# A helical minibinder against an Actinomycetes amino acid transporter

The binder covers a mixed surface on a protein annotated as an amino acid transporter from Actinomycetes. Loops and strands present small hydrophobic side chains among serines and aspartates, while nearby helices add histidines and a glutamine.

Target sequence: MTGRPLSSSDADKNWAPWTPTEIAQRLADVEAPWCITAGWALHLFTEAAARDHSDLEIAVPHHRFNEIAAALPGFAWDVVGDGCVWPFPELLAEHFQTWLRDPATDEYRLDVFREPAVDGRWVCRRDSSITLPYTDLIQHTVDGIPYAIPEVALLFKAKRVRPKDQADFDNVVPQLNRSRRQRLRDWLLQVHPGHPWISRL

Starting binder sequence: GLEELDARLEALIKEVTAKIAEKKAEAAAAGGDEKAKIKEEIGKLMEKKEVMQLLRKDIALVPPDKAEIRHRKFSNMLAIALS

Co-folded model of the target and the binder:
């Protein structure tokens, strides 16, 4: 089934994302090990001055997504991938990404990645031989906001490094101890052999 | 090597898929706490199936010169999924 092609309006103009504080409040009773990911996870790790975030991205184990949806009643969900959009639950098994749409405004609030997981462990969607216990994957701010360790966000950003991703790398890496730098280095050697970041780690 | 691992994954996926179907039938006939317990079991089986399917996808992309090291890493992940 071919989906509706994503317009530039879908990607840029139709977003009015929630903040990390707001999503943490809305999901306070969710037992599934969800966490903030991507650019926000790096911001929360560094506590640096924010740069603009055009979306809010969280991850949850694929088979625990219903707990997220149940905590956010009254919204609609779209499955997103390969430059296309399908109404939930179409193509759910084929794509990791799900956007929450506010029916009152027709704006997107949240991007949820439904990630592979098994036996209490996160499994990397870019390389299924990379895994961590959720207790090692997820860190919390002093206010209790859960976010994924920066090594994961940097690994995913390594696929296509934008200038802001390079700036994030340069800011984050000095704050990682030796073993955490080595973990990212080992992941990059496996997933993106020859990547310029490898020599910096 | 990787061909043998992929064949093993294919067989395991068929086995888990059949188990999921069996458990779904059991859940349909159950109520209350029993139904909830069976649904939790189904969720764990679906987790295993998804990871095994991703392993097969990733195995197919391994270049020949990396087969030995990737075989070890994928085998370790399969052992985790089966535990």
């Amino acid at each position: 089934m071919t989906g509706r092609p994503l317009s530039s309006s879908d990607a840029d103009k139709n977003w009015a994302p929630w903040t990390p504080t707001e999503i943490a409040q809305r999901l306070a009773d969710v037992e599934a090990p969800w966490c903030i990911t991507a650019g926000w996870a790096l911001h929360l790790f560094t506590e640096a001055a924010a740069r603009d975030h055009s979306d809010l991205e969280i991850a949850v184990p694929h088979h625990r997504f219903n707990e997220i949806a149940a905590a956010l009643p009254g919204f609609a969900w779209d499955v997103v991938g390969d430059g296309c959009v399908w109404p939930f639950p179409e193509l759910l098994a084929e794509h990791f990404q799900t956007w929450l749409r506010d029916p009152a405004t027709d704006e997107y609030r949240l991007d949820v990645f439904r990630e592979p997981a098994v036996d209490g462990r996160w499994v990397c969607r870019r390389d299924s031989s990379i895994t961590l216990p959720y207790t090692d994957l997820i860190q919390h701010t002093v206010d209790g906001i859960p976010y994924a360790i920066p090594e994961v966000a940097l690994l995913f950003k390594a696929k296509r490094v934008r200038p802001k991703d390079q700036a994030d790398f340069d800011n984050v890496v000095p704050q990682l101890n030796r073993s955490r730098r080595q973990r990212l280095r080992d992941w990059l050697l496996q997933v993106h052999p020859g990547h310029p970041w490898i020599s910096r780690l | 090597g990787l061909e043998e691992l992929d064949a093993r994954l294919e067989a395991l996926i068929k086995e888990v898929t059949a188990k999921i179907a069996e458990k779904k039938a059991e859940a349909a006939a159950a109520g209350g706490d029993e139904k909830a317990k069976i649904k939790e079991e189904i969720g764990k089986l679906m987790e295993k199936k998804e990871v095994m399917q991703l392993l097969r996808k990733d195995i197919a992309l391994v270049p020949p010169d990396k087969a030995e090291i990737r075989h070890r890493k994928f085998s370790n992940m399969l052992a985790i999924a089966l535990s």

The 83-residue binder meets this surface with its second and third helices. Each variant is compared with the working design, the best so far. All structures and binding effects are computational estimates that only experiments could confirm.

## E47S+K73E

E47S+K73E brings a large predicted loss. Binder E47 originally rests against target H63, A117 and V118, and K73 hydrogen-bonds to target Q190. The variant cannot be placed reliably, and either the shorter serine or the charge reversal could be responsible.

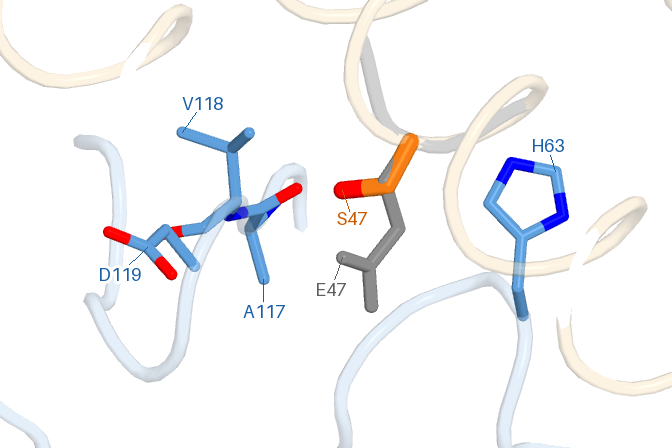
E47S overlaid on the earlier pose, with the old side chain gray, the new one orange, and target H63, A117, V118 and D119 blue. Dashes in these pictures mark polar contacts in a single prediction; the text follows the consensus of the predictions, so the two can differ.

## K73Q

K73Q is predicted to bind more tightly and becomes the working design. Glutamine keeps the hydrogen bond to target Q190 but gives up lysine's packing against it. A neutral amide may suit this partner better, though the contacts alone do not explain the gain.

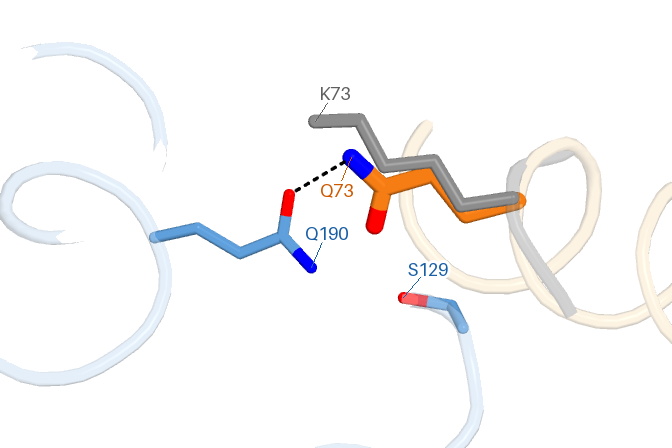
K73Q beside target S129 and Q190.

## M77Y

M77Y is expected to reduce affinity sharply. The binder's methionine lies against target S129 and T131, whereas tyrosine yields no dependable binding mode. A rigid ring may not fit where a flexible chain does.

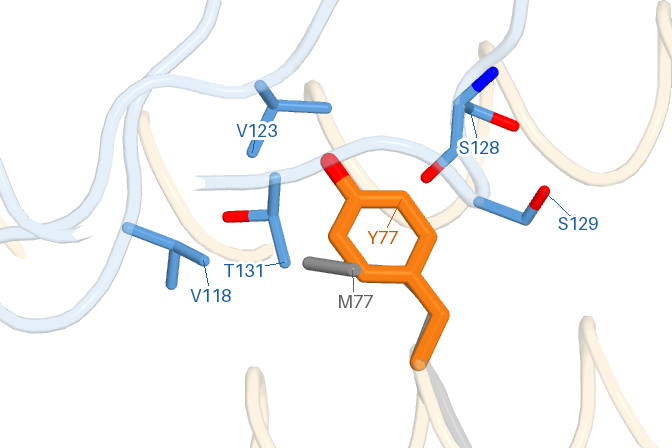
M77Y on the earlier pose, near target V123, S129 and T131.

## A81S

A81S comes out far behind in the prediction. Binder A81 sits against target V118, and with serine the complex becomes uncertain. A hydroxyl probably pays for shedding water beside valine, whose side chain offers no hydrogen bond in return.

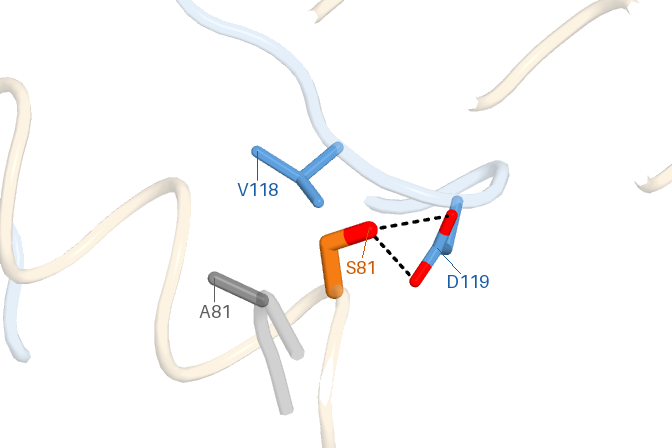
A81S beside target V118 and D119.

## D58E+R70K

D58E+R70K is predicted to weaken binding greatly. Binder D58 hydrogen-bonds to target S128, including its backbone, while R70 forms a salt bridge with target D127 and a hydrogen bond with S129. The variant preserves both charges yet has no clear placement, suggesting that reach or geometry matters at one or both positions.

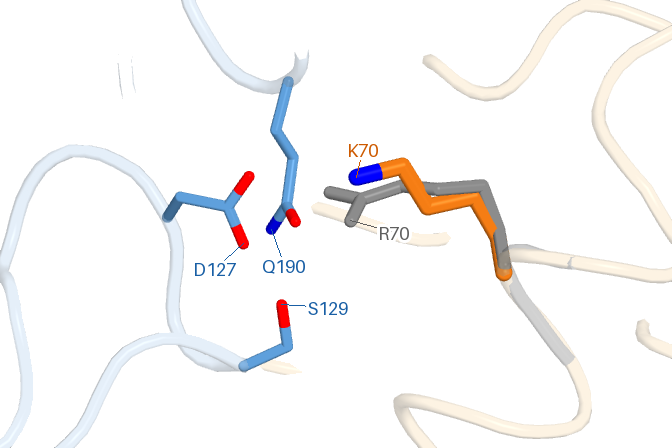
R70K on the earlier pose, with target D127, S129 and Q190.

## M46Q+L54N

M46Q+L54N gives a large predicted loss. Binder M46 leans on target H63 and hydrogen-bonds to it through the backbone, and L54 covers target P116. The new contacts are uncertain, but either amide may be a poor substitute for nonpolar packing.

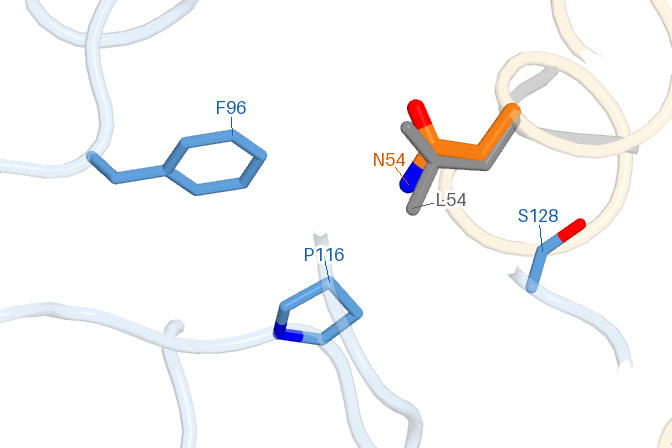
L54N on the earlier pose, with target F96, P116 and S128.

## E47A

E47A is predicted to bind far more weakly. Where glutamate fits against target H63, A117 and V118, alanine only grazes H62, H63 and A117. Binder M46 also loses its packing and backbone hydrogen bond to H63, so E47 appears to help seat its neighbor.

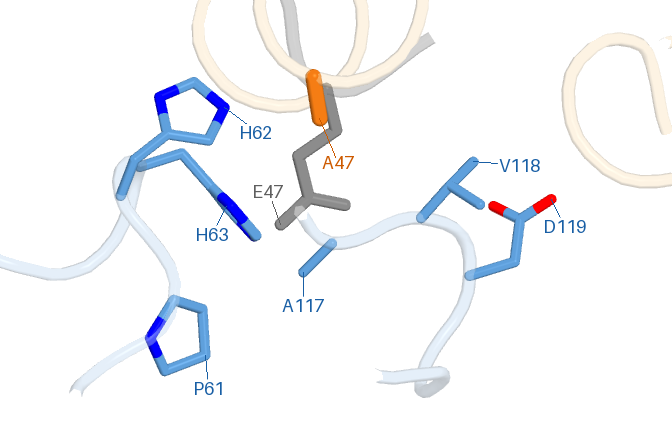
E47A among target H62, H63, A117 and V118.

## E47D+D58E

E47D+D58E falls far behind in the prediction, with no trustworthy arrangement of the complex. Shortening binder E47 may withdraw it from target H63, A117 and V118, while lengthening D58 may misalign its hydrogen bonds to target S128. The two effects cannot be separated.

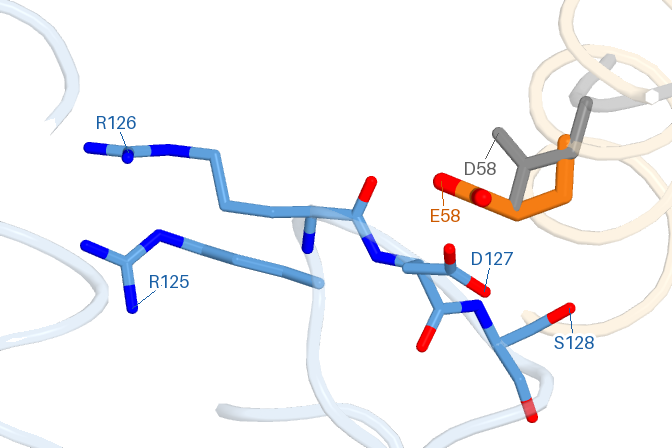
D58E beside target R125, R126, D127 and S128.

## L55M+K66R

L55M+K66R is expected to enhance affinity, and both substitutions join K73Q in the working design. Binder K66 has no lasting target contact, but arginine hydrogen-bonds to the backbone of target Q190, and binder Q73 now packs against that residue too. M55 only brushes target S128, where leucine packs closely, and hydrogen bonds from binder M46 to target H63 and from binder S83 to target D119 disappear. The added grip on Q190 plausibly outweighs these losses, although neither substitution is tested alone.

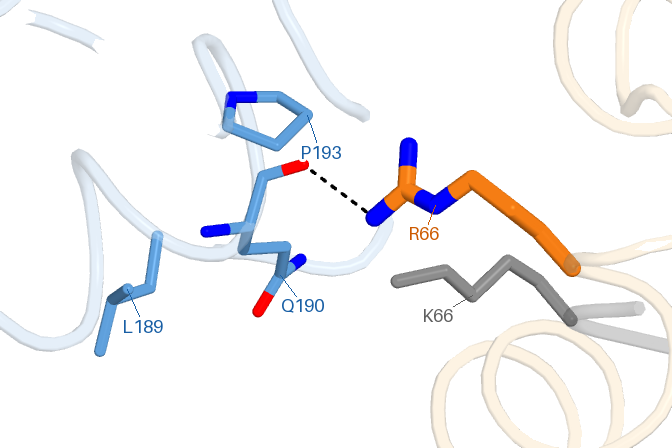
K66R near target L189, Q190 and P193.

## R66W

R66W produces a steep predicted loss. Arginine's hydrogen bond to the backbone of target Q190 gives way to an unresolved interface. The bulky indole probably cannot present a donor with the same reach and direction.

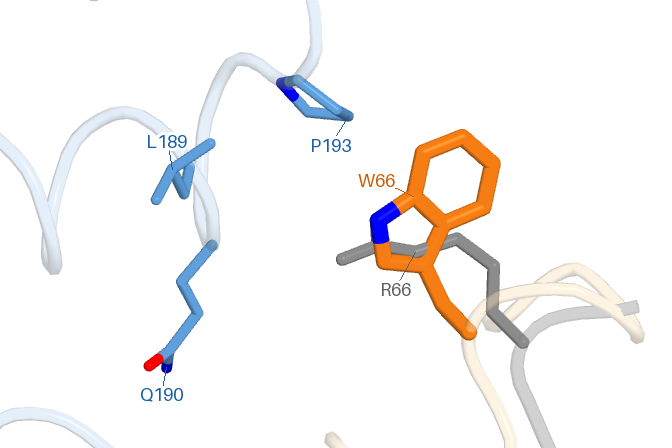
R66W on the earlier pose, near target L189, Q190 and P193.

## M55N

M55N is predicted to weaken binding severely, and the binder finds no convincing position. Methionine's faint contact with target S128 does not explain so large an effect. Asparagine's low helix propensity may contribute.

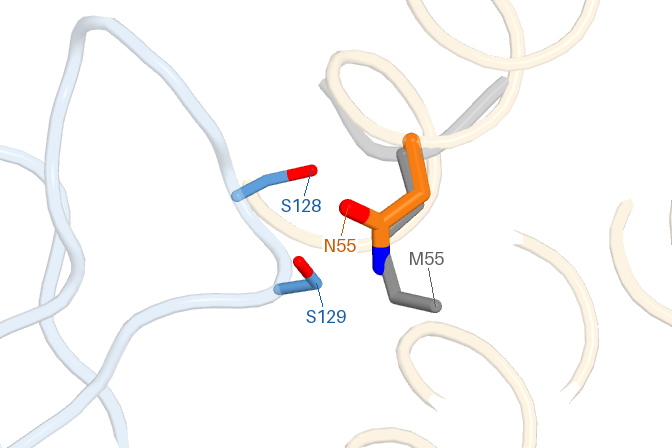
M55N on the earlier pose, beside target S128 and S129.

## R70L

With R70L, the binder is predicted to bind much more weakly. Leucine cannot reproduce arginine's salt bridge to target D127, and no reliable complex emerges. Removing the positive charge may also leave repulsion between D127 and binder D58 uncompensated.

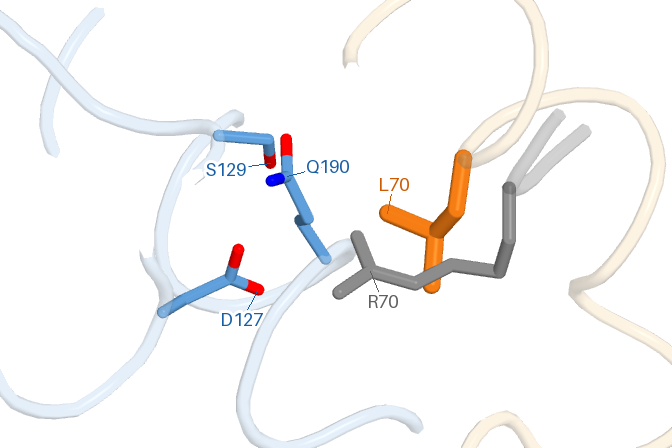
R70L on the earlier pose, with target D127, S129 and Q190.

## M55Y

M55Y comes out far behind in the prediction. Methionine merely skims target S128, and tyrosine's contacts cannot be assigned, leaving the cause open. Taken with M55N, the result suggests a preference for an aliphatic, helix-friendly side chain.

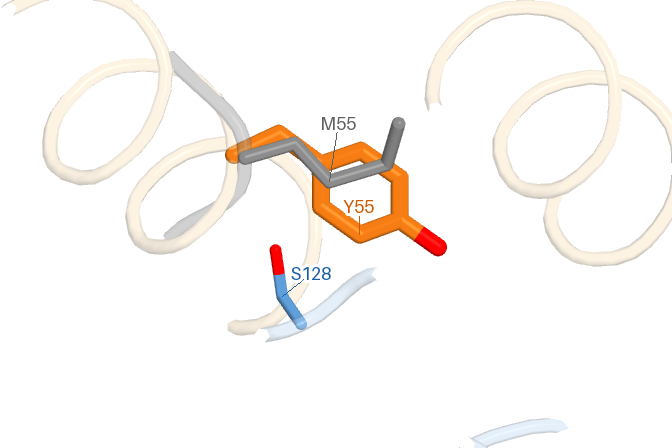
M55Y beside target S128.

## L54G+R70I

L54G+R70I is expected to reduce affinity greatly and leaves the binding mode undefined. Glycine removes the side chain that now lies against target P116 and S128, and may loosen the helix. Isoleucine cannot pair with target D127, which, judging from R70L, could be enough by itself.

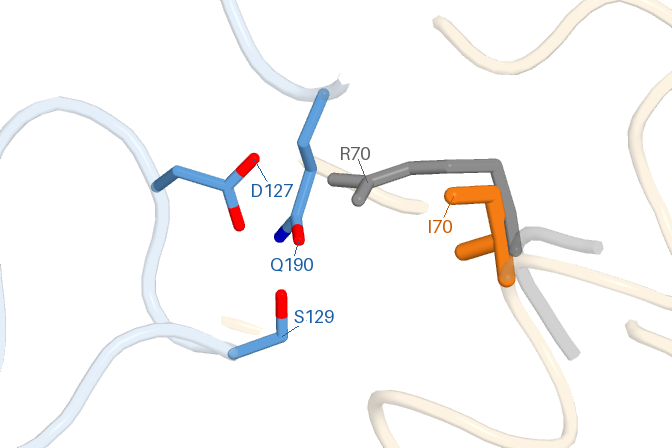
R70I on the earlier pose, with target D127, S129 and Q190.

## E47I+L54N

E47I+L54N shows a large predicted loss. Isoleucine retains packing against target H63 and V118 but not A117, while asparagine leaves target P116 and scarcely reaches S128. Binder V51 loses contact with target V123, although R66 gains a hydrogen bond to the backbone of target L189. Thinner packing along the second helix is a likely cause, with either substitution potentially contributing.

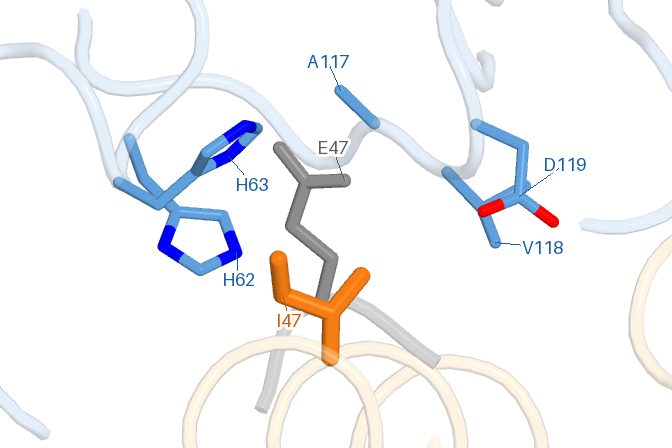
E47I among target H62, H63, A117, V118 and D119.

## L55M+K66R+K73Q and what the target favors

The best design overall carries L55M+K66R+K73Q. It comes out far ahead of the start in the prediction, with a confidently modelled interface.

Final binder sequence: GLEELDARLEALIKEVTAKIAEKKAEAAAAGGDEKAKIKEEIGKLMEKKEVMQLMRKDIALVPPDRAEIRHRQFSNMLAIALS

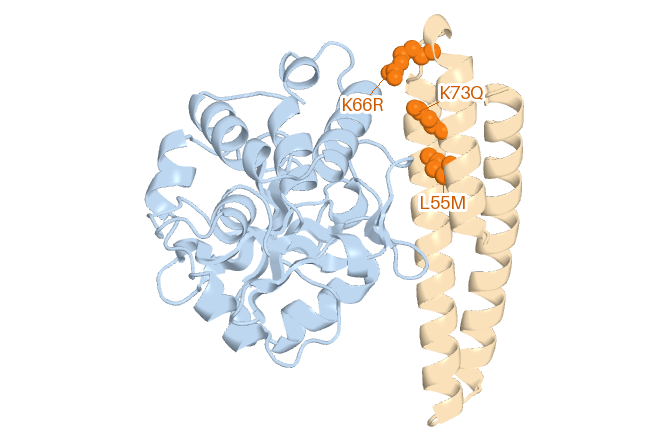
The final complex, with the target pale blue, the binder pale orange, and the L55M, K66R and K73Q side chains as orange spheres.

On the binder's second helix, the predictions favor close packing: M46 and a full-length glutamate at 47 against target H63, V51 against V118 and V123, and L54 against P116 and S128. Binder E50 hydrogen-bonds to target H62 and H63, as the short D58 does to S128. Position 55 appears to suit methionine or leucine.

On the third helix, they favor arginine at 70 opposite target D127, with arginine at 66 and glutamine at 73 bonding to target Q190. Flexible M77 and small, nonpolar A81 continue the packing. Binder F74 and I80 meet target S129 and R121 respectively, but like E50 and V51 they are never varied.

Single substitutions argue against trimming 47 to alanine, removing the charge at 70, placing aromatic rings at 55, 66 or 77, and putting small polar groups at 55 or 81. Evidence for 46, 54 and 58 comes only from paired substitutions. Even charge-preserving pairs can bring large predicted losses, so this surface appears to select for side-chain length and shape as well as charge.